# Redesigning a minibinder against the sulfur carrier protein ThiS

The starting design was an 89-residue minibinder that laid its third helix and the preceding loop against ThiS, a sulfur carrier protein of thiamine biosynthesis, here from Thermodesulfobacteriota. All structures and effects on binding below were computed, not measured.

Target sequence: MPSIVFNAFGFLQDECRKRNIPYQEARIEVPDGETVSGLLARLGIPEDIVEGVFINGRIMPFSTVLKDNDRVALVPPGTPGPHRFLLGISTCKQRS

Starting binder sequence: PSDIEIAKQVIEKLEELIEKFENGKPNYSHSEIESLWNALIDLNYENGFGLDFPEEISEEWSDRQIKDYLEMLRYMAKDLLDELKKLQQ

Predicted structure:
């Protein structure tokens, strides 16, 4: 099973604490082929409270497949950073 | 100083600033944080890494937002340092 280095910013830290999810560069095992969306679902973190994701320092779609040793960081809405309009946040999430 | 040394110095300074928040005594200036940010984006650009660094600091941000910003910069600076170390291989 691949393992990732997981981090969360802002109020997502509180959400992780509520769920007993370590969020300070914590190594987490993930199933082969799991996407960011799959990770969020398995951890119980609603996608609606996640503005975007960094994978190895780059903003990536939630459909991105996680690889061994990926550095994954979750960003909430309203956190300062490049995840705003100019980062294509709509492409990170599924559209109905 | 080498690109690696610059990145390490920036990380060390970011950790010092964050520690002041964690001790309940934030002490920072916008220009100080902007200088750290500029050093990181210059390294990112000059080496062509394409990392998605956050925007420049805003005077409108609260202390809480500044803390979150510093934590994000530290996180991104570590990714930058990893990229720089790969170049040595």
């Amino acid at each position: 099973m691949p393992s990732i280095v997981f981090n969360a910013f802002g109020f997502l830290q509180d959400e992780c604490r509520k769920r007993n999810i370590p969020y300070q560069e914590a190594r987490i095992e993930v199933p082969d082929g799991e996407t960011v969306s799959g990770l969020l679902a398995r951890l119980g973190i609603p996608e609606d409270i996640v503005e975007g994701v960094f994978i190895n320092g780059r903003i990536m779609p939630f459909s991105t497949v996680l690889k061994d040793n990926d550095r994954v960081a979750l960003v909430p809405p309203g956190t300062p950073g490049p995840h705003r309009f100019l980062l294509g946040i709509s492409t990170c999430k599924q559209r109905s | 100083p080498s690109d690696i040394e610059i990145a390490k110095q920036v990380i060390e300074k970011l950790e010092e600033l964050i520690e002041k928040f964690e001790n309940g005594k934030p002490n920072y200036s916008h220009s100080e944080i902007e200088s750290l940010w500029n050093a990181l984006i210059d390294l990112n650009y000059e080496n062509g890494f394409g990392l998605d660094f956050p925007e420049e600091i805003s005077e409108e941000w609260s202390d809480r937002q500044i803390k979150d910003y510093l934590e994000m910069l530290r996180y991104m600076a570590k990714d930058l340092l990893d990229e720089l170390k790969k170049l040595q291989q």

In the binder's loop, F49, L51 and D52 ran along target G57, R58 and I59, with D52 and target G57 hydrogen-bonded backbone to backbone. Binder W61 and Y69 rested on target P80. From the helix, M72, Y75 and M76 covered a largely nonpolar patch around target F9, F54 and A73. Further along, binder K78, D79 and E83 formed salt bridges with target E25, R71 and R58, respectively.

Each mutant was built on the best design so far and compared with it.

## G50P

The predicted grip of the G50P mutant on the target loosened. Proline lay against target R58, which glycine had only grazed, but binder F49 lost its backbone hydrogen bond to that arginine, and binder D79 stopped packing against target R71. In this background, those losses may have outweighed the new contact. Glycine stayed.

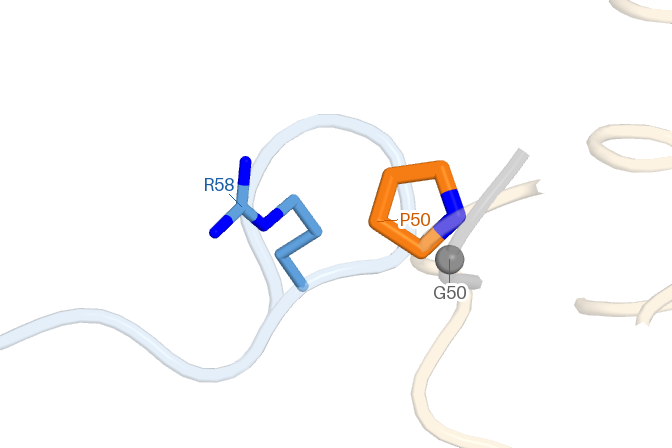
G50P beside target R58, with the old side chain in gray, the new one in orange and the target's residues in blue. Here and below, any dashes link polar atoms that lie close in one sampled model; some don't hold up in repeat predictions, and the text doesn't count them.

## M76L

With M76L, the binder's modelled hold tightened greatly, and the mutation was carried forward. Leucine met target F54 and G57 just as methionine had, while binder Y75 lost a hydrogen bond to the backbone of target R71. These contacts do not explain the gain. Leucine has fewer rotatable bonds and may have filled the site at a lower entropic cost.

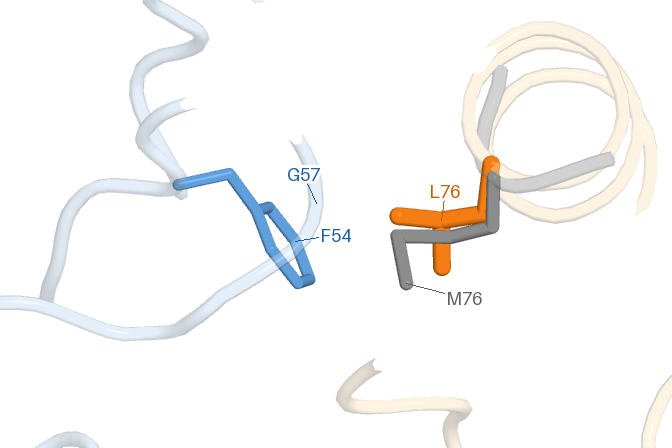
M76L with target F54 and G57.

## F49N/F53W/D68G/Y75F

The predicted affinity conferred by F49N/F53W/D68G/Y75F trailed that of the best design so far. The binder adopted a different pose, with N49, W53 and G68 making no lasting contact. F75 kept target N7 and F9 but exchanged target R71 and A73 for E25. No single mutation can be blamed.

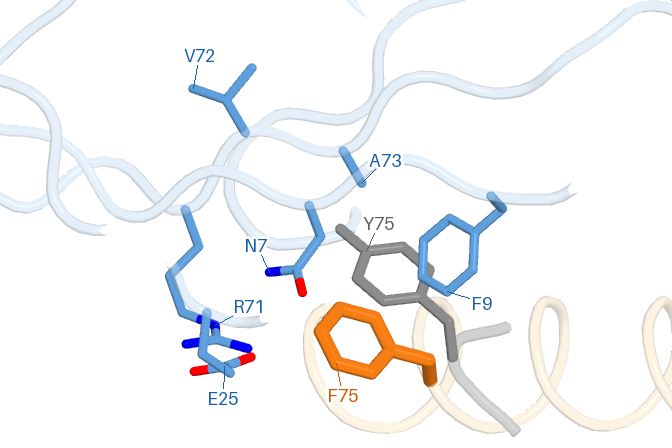
Y75F among target N7, F9, E25, R71 and A73.

## D52E/F53Y/D68E/K78L

The computed grip of the D52E/F53Y/D68E/K78L mutant loosened sharply. In a shifted pose, E52 kept the backbone pairing with target G57 but lost aspartate's contacts with target R58 and I59. L78 lay against target R71, giving up the salt bridge to target E25. Y53 only brushed target F85, and new contacts from E68 to target P82 and H83 evidently did not compensate.

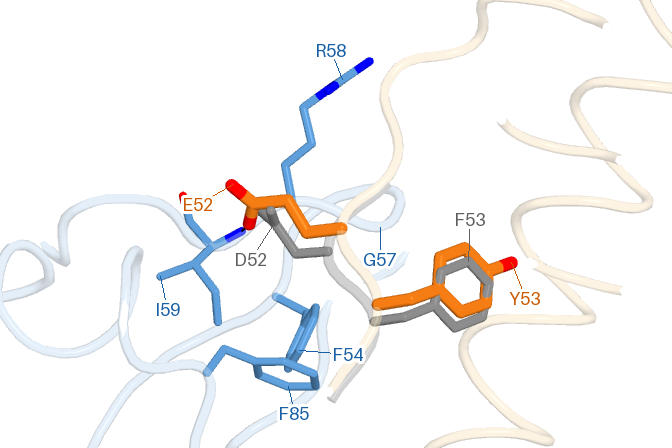
D52E and F53Y near target G57, R58, I59 and F85.

## D52W

With D52W, the predicted hold became much weaker. Tryptophan reached target F54 and F85 and preserved the backbone pairing, but lost the contact with target R58 and the hydrogen bond to the backbone of target I59. Binder L76 and D79 also lost packing. A short hydrogen-bond acceptor appeared to suit this loop position better than a large ring.

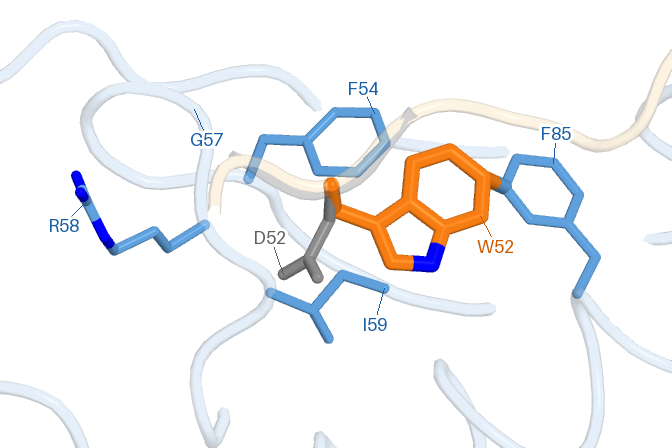
D52W with target F54, G57, R58, I59 and F85.

## Y75N/L76E/D79N

The expected affinity of Y75N/L76E/D79N fell far below that of the best design so far. The binder could not be placed reliably, so its new contacts are unknown. Removing the ring from target F9 and putting a charge beside target F54 plausibly spoiled the nonpolar contact, and N79 could not replace the salt bridge to target R71.

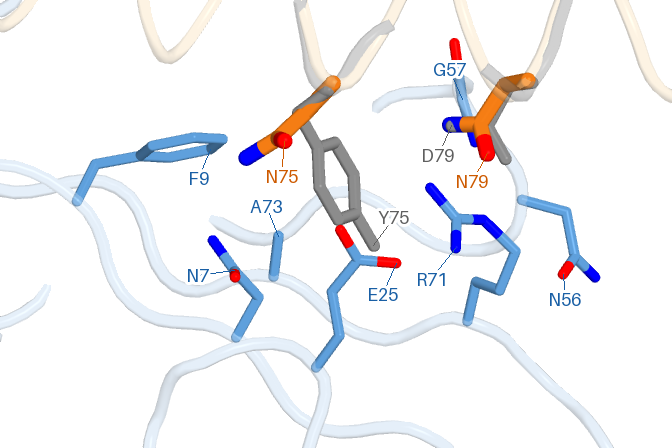
Y75N and D79N laid onto the earlier design's pose, near target N7, F9, N56, G57 and R71.

## G50P/E71D/D79V

The modelled grip of the G50P/E71D/D79V mutant tightened, making it the best design so far. Binder D71 lay against target F9 and hydrogen-bonded to target Q13, which glutamate had scarcely reached. V79 gave up aspartate's polar bonds but still covered target N56, G57 and R71. Nearby, binder K67 gained a hydrogen bond to target Q13, and Y75 reached target F54 and the backbone of target N56.

P50 again met target R58. Since it had been unfavorable alone, either its companions outweighed it or its effect depended on the background.

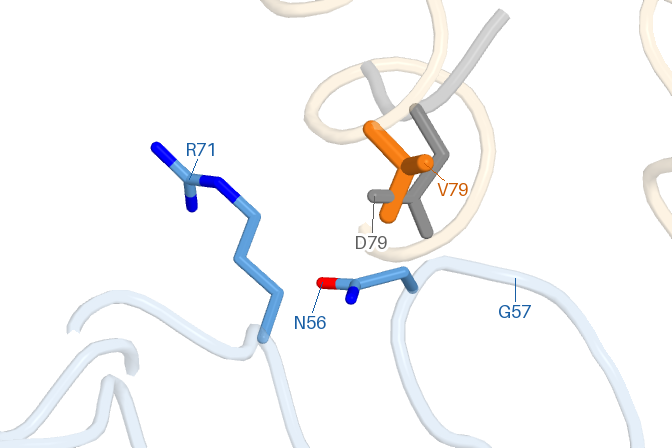
D79V with target N56, G57 and R71.

## Y75R

With Y75R, the predicted hold loosened drastically, and no trustworthy binding arrangement emerged. Tyrosine had nestled among target N7, F9, F54, V72 and A73 while hydrogen-bonding to the backbone of target N56, G57 and R71. Arginine probably could not reproduce that aromatic fit, and would bring positive charge close to target R71.

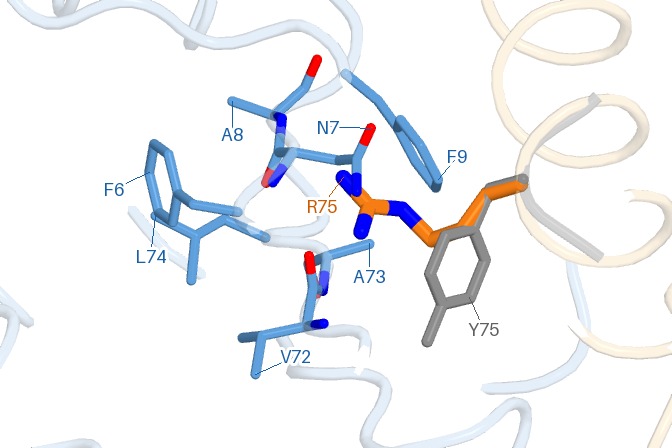
Y75R laid onto the earlier design's pose, near target N7, F9, V72 and A73.

## L51D

The computed affinity conferred by L51D lagged far behind that of the best design so far. Leucine had rested on target G57, whereas aspartate found no stable partner, and binder Y75 also lost its packing there. Glycine leaves the target's backbone exposed, a surface that a nonpolar side chain may cover more easily than a strongly hydrated carboxylate.

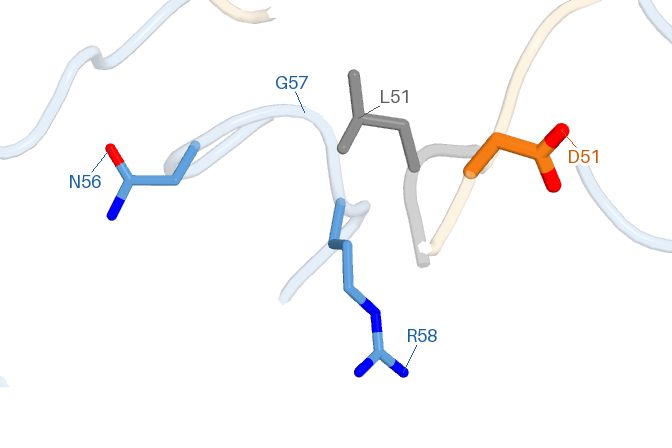
L51D beside target N56, G57 and R58.

## D52G/Q65E/M72F/D82W

The predicted grip of the D52G/Q65E/M72F/D82W mutant weakened greatly. The pose shifted, and G52 retained only the backbone pairing with target G57. E65 moved from target P80 to G81, F72 added target L86, and W82 traded a salt bridge with target R71 for broader packing. Losing the D52 side chain may have mattered, but its effect was not isolated.

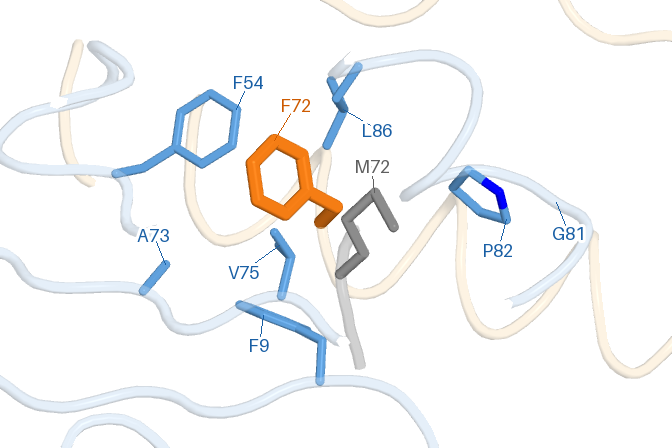
M72F among target F9, F54, P82 and L86.

## L51F/Q65N/K67R/D71P

With L51F/Q65N/K67R/D71P, the modelled hold became far looser. F51 and N65 kept their predecessors' contacts, but neither R67 nor P71 hydrogen-bonded to target Q13, and R67 sat near the like charge of target R17. Proline also lacks the backbone NH that a helix needs, so it may have disturbed binder Y75, which lost target N7 and V72.

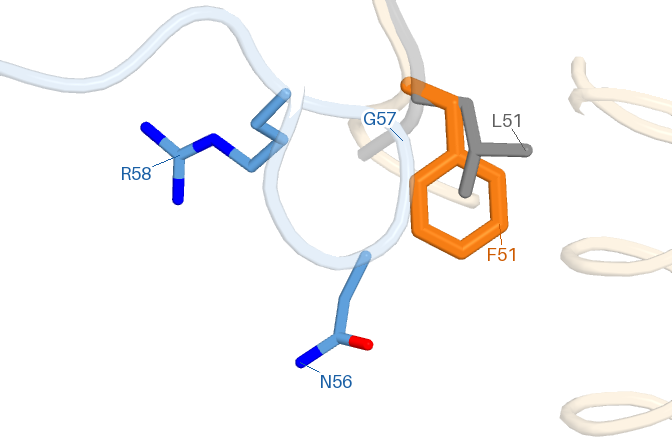
L51F beside target N56, G57 and R58.

## Q65L/D71W/M72F/L76V

The predicted affinity of Q65L/D71W/M72F/L76V fell far short of the best design so far. L65 stayed on target P80, while W71 and F72 extended to target Q24 and F85, respectively. However, the shorter V76 lost target F54 and G57, and binder Y75 lost target N7 and F9. Added bulk at the edges seemed a poor exchange for central packing.

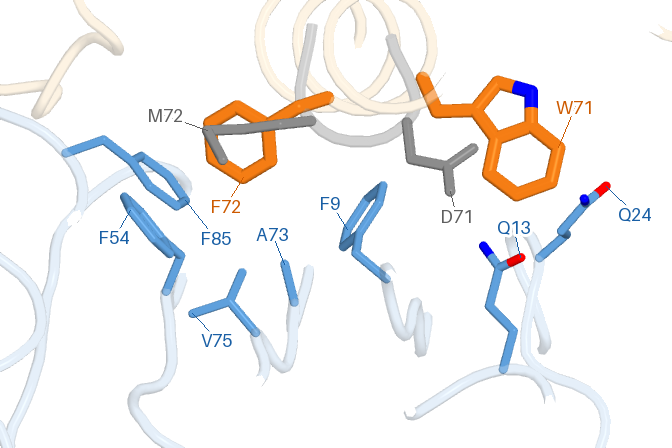
M72F and D71W with target F9, Q13, Q24, F54 and F85.

## M72S

The computed grip of the M72S mutant neither tightened nor loosened appreciably, and methionine was retained. Serine kept the contact with target F9 but lost target F54. Binder Y75 and L76 also touched that ring, which may have made methionine's share dispensable.

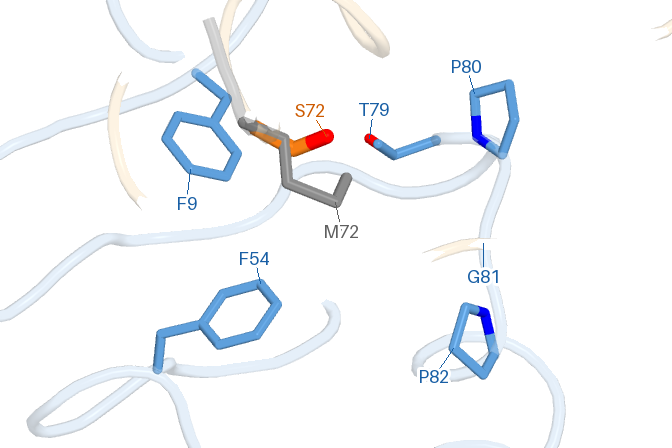
M72S near target F9, F54 and T79 through P82.

## S35A/E55P/K78H/D82G

With S35A/E55P/K78H/D82G, the predicted hold tightened, and all four mutations were carried forward. P55 gave the loop a new contact with target G81 and may have stiffened it. H78 kept lysine's contact with target E25 and added target R71, whose salt bridge to binder position 82 disappeared with glycine. Binder R74 gained a hydrogen bond to target Q24, while position 35, in the second helix, remained off the interface. The credit cannot be assigned to any one change.

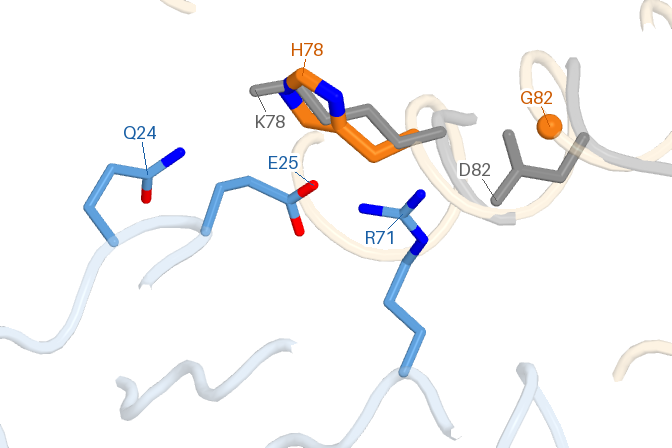
K78H and D82G with target Q24, E25 and R71.

## E15R/D52E/P54R/Q65D

The modelled affinity conferred by E15R/D52E/P54R/Q65D trailed that of the best design so far by a wide margin. E52 preserved aspartate's hydrogen bonds but no longer lay against target R58 and P82. R15 and R54 made little or no contact, and D65 stayed on target P80. The pose shifted and binder L76 left target F54, possibly because the longer glutamate displaced the loop.

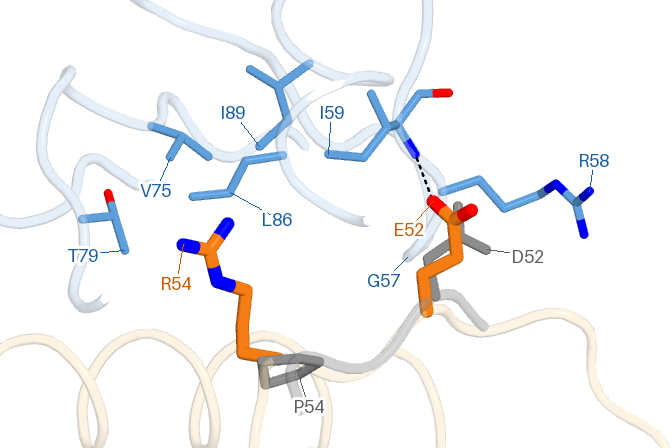
D52E and P54R near target G57, R58, I59 and L86.

## P50D

The predicted grip of the P50D mutant was essentially unchanged, so proline stayed. Aspartate replaced proline's packing against target R58 with a salt bridge. Ion pairs compete with water, and this one may have repaid little more than the cost of forming it.

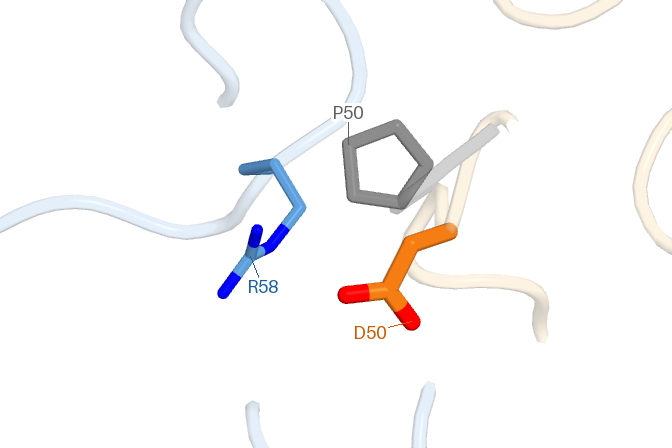
P50D beside target R58.

## E15D/P50I/Q65K/Y75F

With E15D/P50I/Q65K/Y75F, the computed hold stayed about the same, and the mutant was not adopted. I50 and K65 still met target R58 and P80, respectively, and D15 lay clear of the target. F75 kept most of tyrosine's packing without its hydrogen bonds. This suggests that the ring mattered more than the hydroxyl, although a new salt bridge from binder D52 to target R84 could have masked a loss.

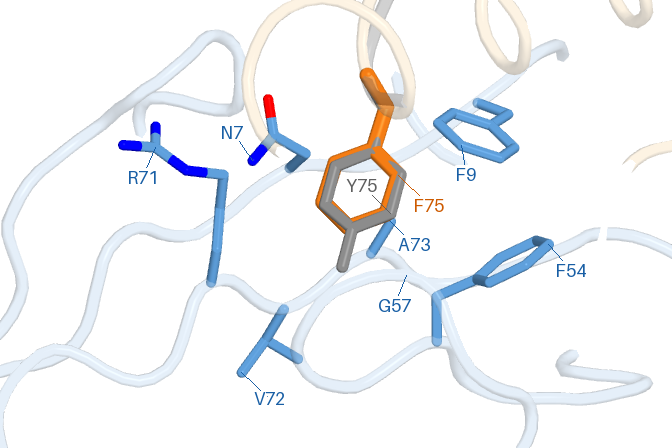
Y75F among target N7, F9, F54, R71, V72 and A73.

## D52L/P54T/R74V/Y75F

The expected affinity of D52L/P54T/R74V/Y75F was far below that of the best design so far. L52 lost the hydrogen bonds to target G57 and I59, V74 lost target Q24, and T54 made no persistent contact. Binder L51 and L76 also lost packing. F75 sat as it had in the preceding mutant, which points toward the other mutations as the likelier cause.

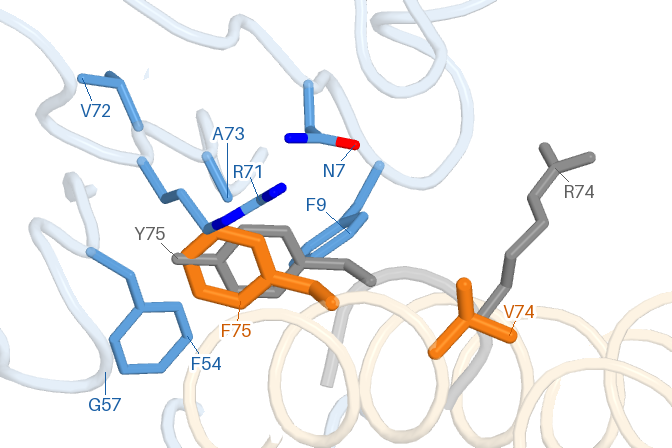
Y75F and R74V with target N7, F9, F54 and R71.

## L51Y/D52E/R74K

The predicted grip of the L51Y/D52E/R74K mutant loosened greatly. Y51 still covered target G57 and K74 still hydrogen-bonded to target Q24, but E52 came away from the target. The pose shifted, separating binder L76 from target F54 and binder W61 from target P80. Again, keeping the charge at position 52 seemed insufficient, though glutamate was never tested alone.

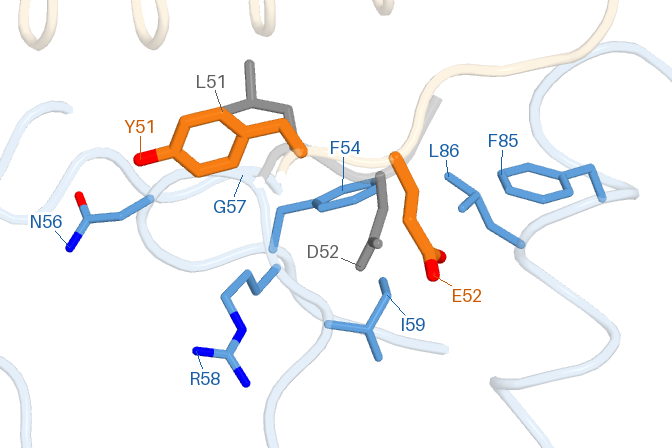
D52E and L51Y near target F54, N56, G57, R58 and I59.

## The final design

The best design overall combined M76L, G50P/E71D/D79V and S35A/E55P/K78H/D82G. It was predicted to bind far better than the starting design, with a confidently modelled interface.

Final binder sequence: PSDIEIAKQVIEKLEELIEKFENGKPNYSHSEIEALWNALIDLNYENGFPLDFPPEISEEWSDRQIKDYLDMLRYLAHVLLGELKKLQQ

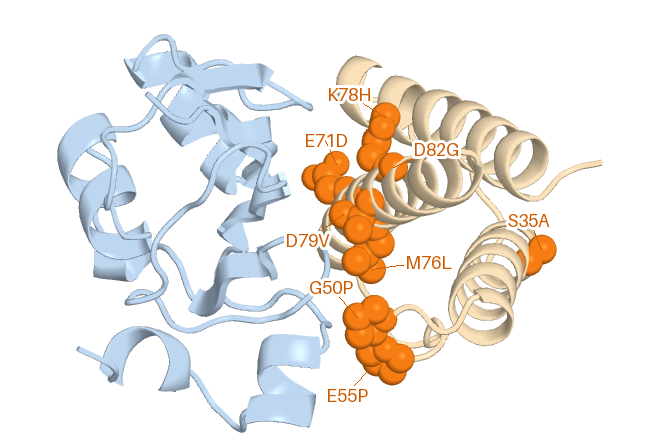
The final complex, with the target in pale blue, the binder in pale orange and side chains that differ from the start as orange spheres.

## What ThiS wants from a binder

The predictions favor a helix that covers target F9, F54 and G57 with an aromatic ring at binder position 75 and leucine at 76. Leucine gave the only gain traceable to a single mutation. Tyrosine at 75 adds hydrogen bonds to the target's backbone, though phenylalanine was tolerated in one combination.

In the binder's loop, they favor a nonpolar L51 over target G57, and D52 hydrogen-bonded to the backbone of target G57 and I59. Every mutant that replaced D52 fared far worse, although only tryptophan was tried alone.

Around this core, the favored combinations placed binder K67 and D71 by target Q13, P55 on target G81, and H78 and V79 against target R71. Binder position 50 accepted varied side chains, and 72 accepted serine.

The predictions argue against charges at binder positions 51 and 75 and, on weaker evidence from combined mutations, against a charged or shorter residue at 76, phenylalanine at 72 or proline within the binding helix. Overall, they favor snug central packing and hydrogen bonds to the target's backbone over extra bulk or additional salt bridges.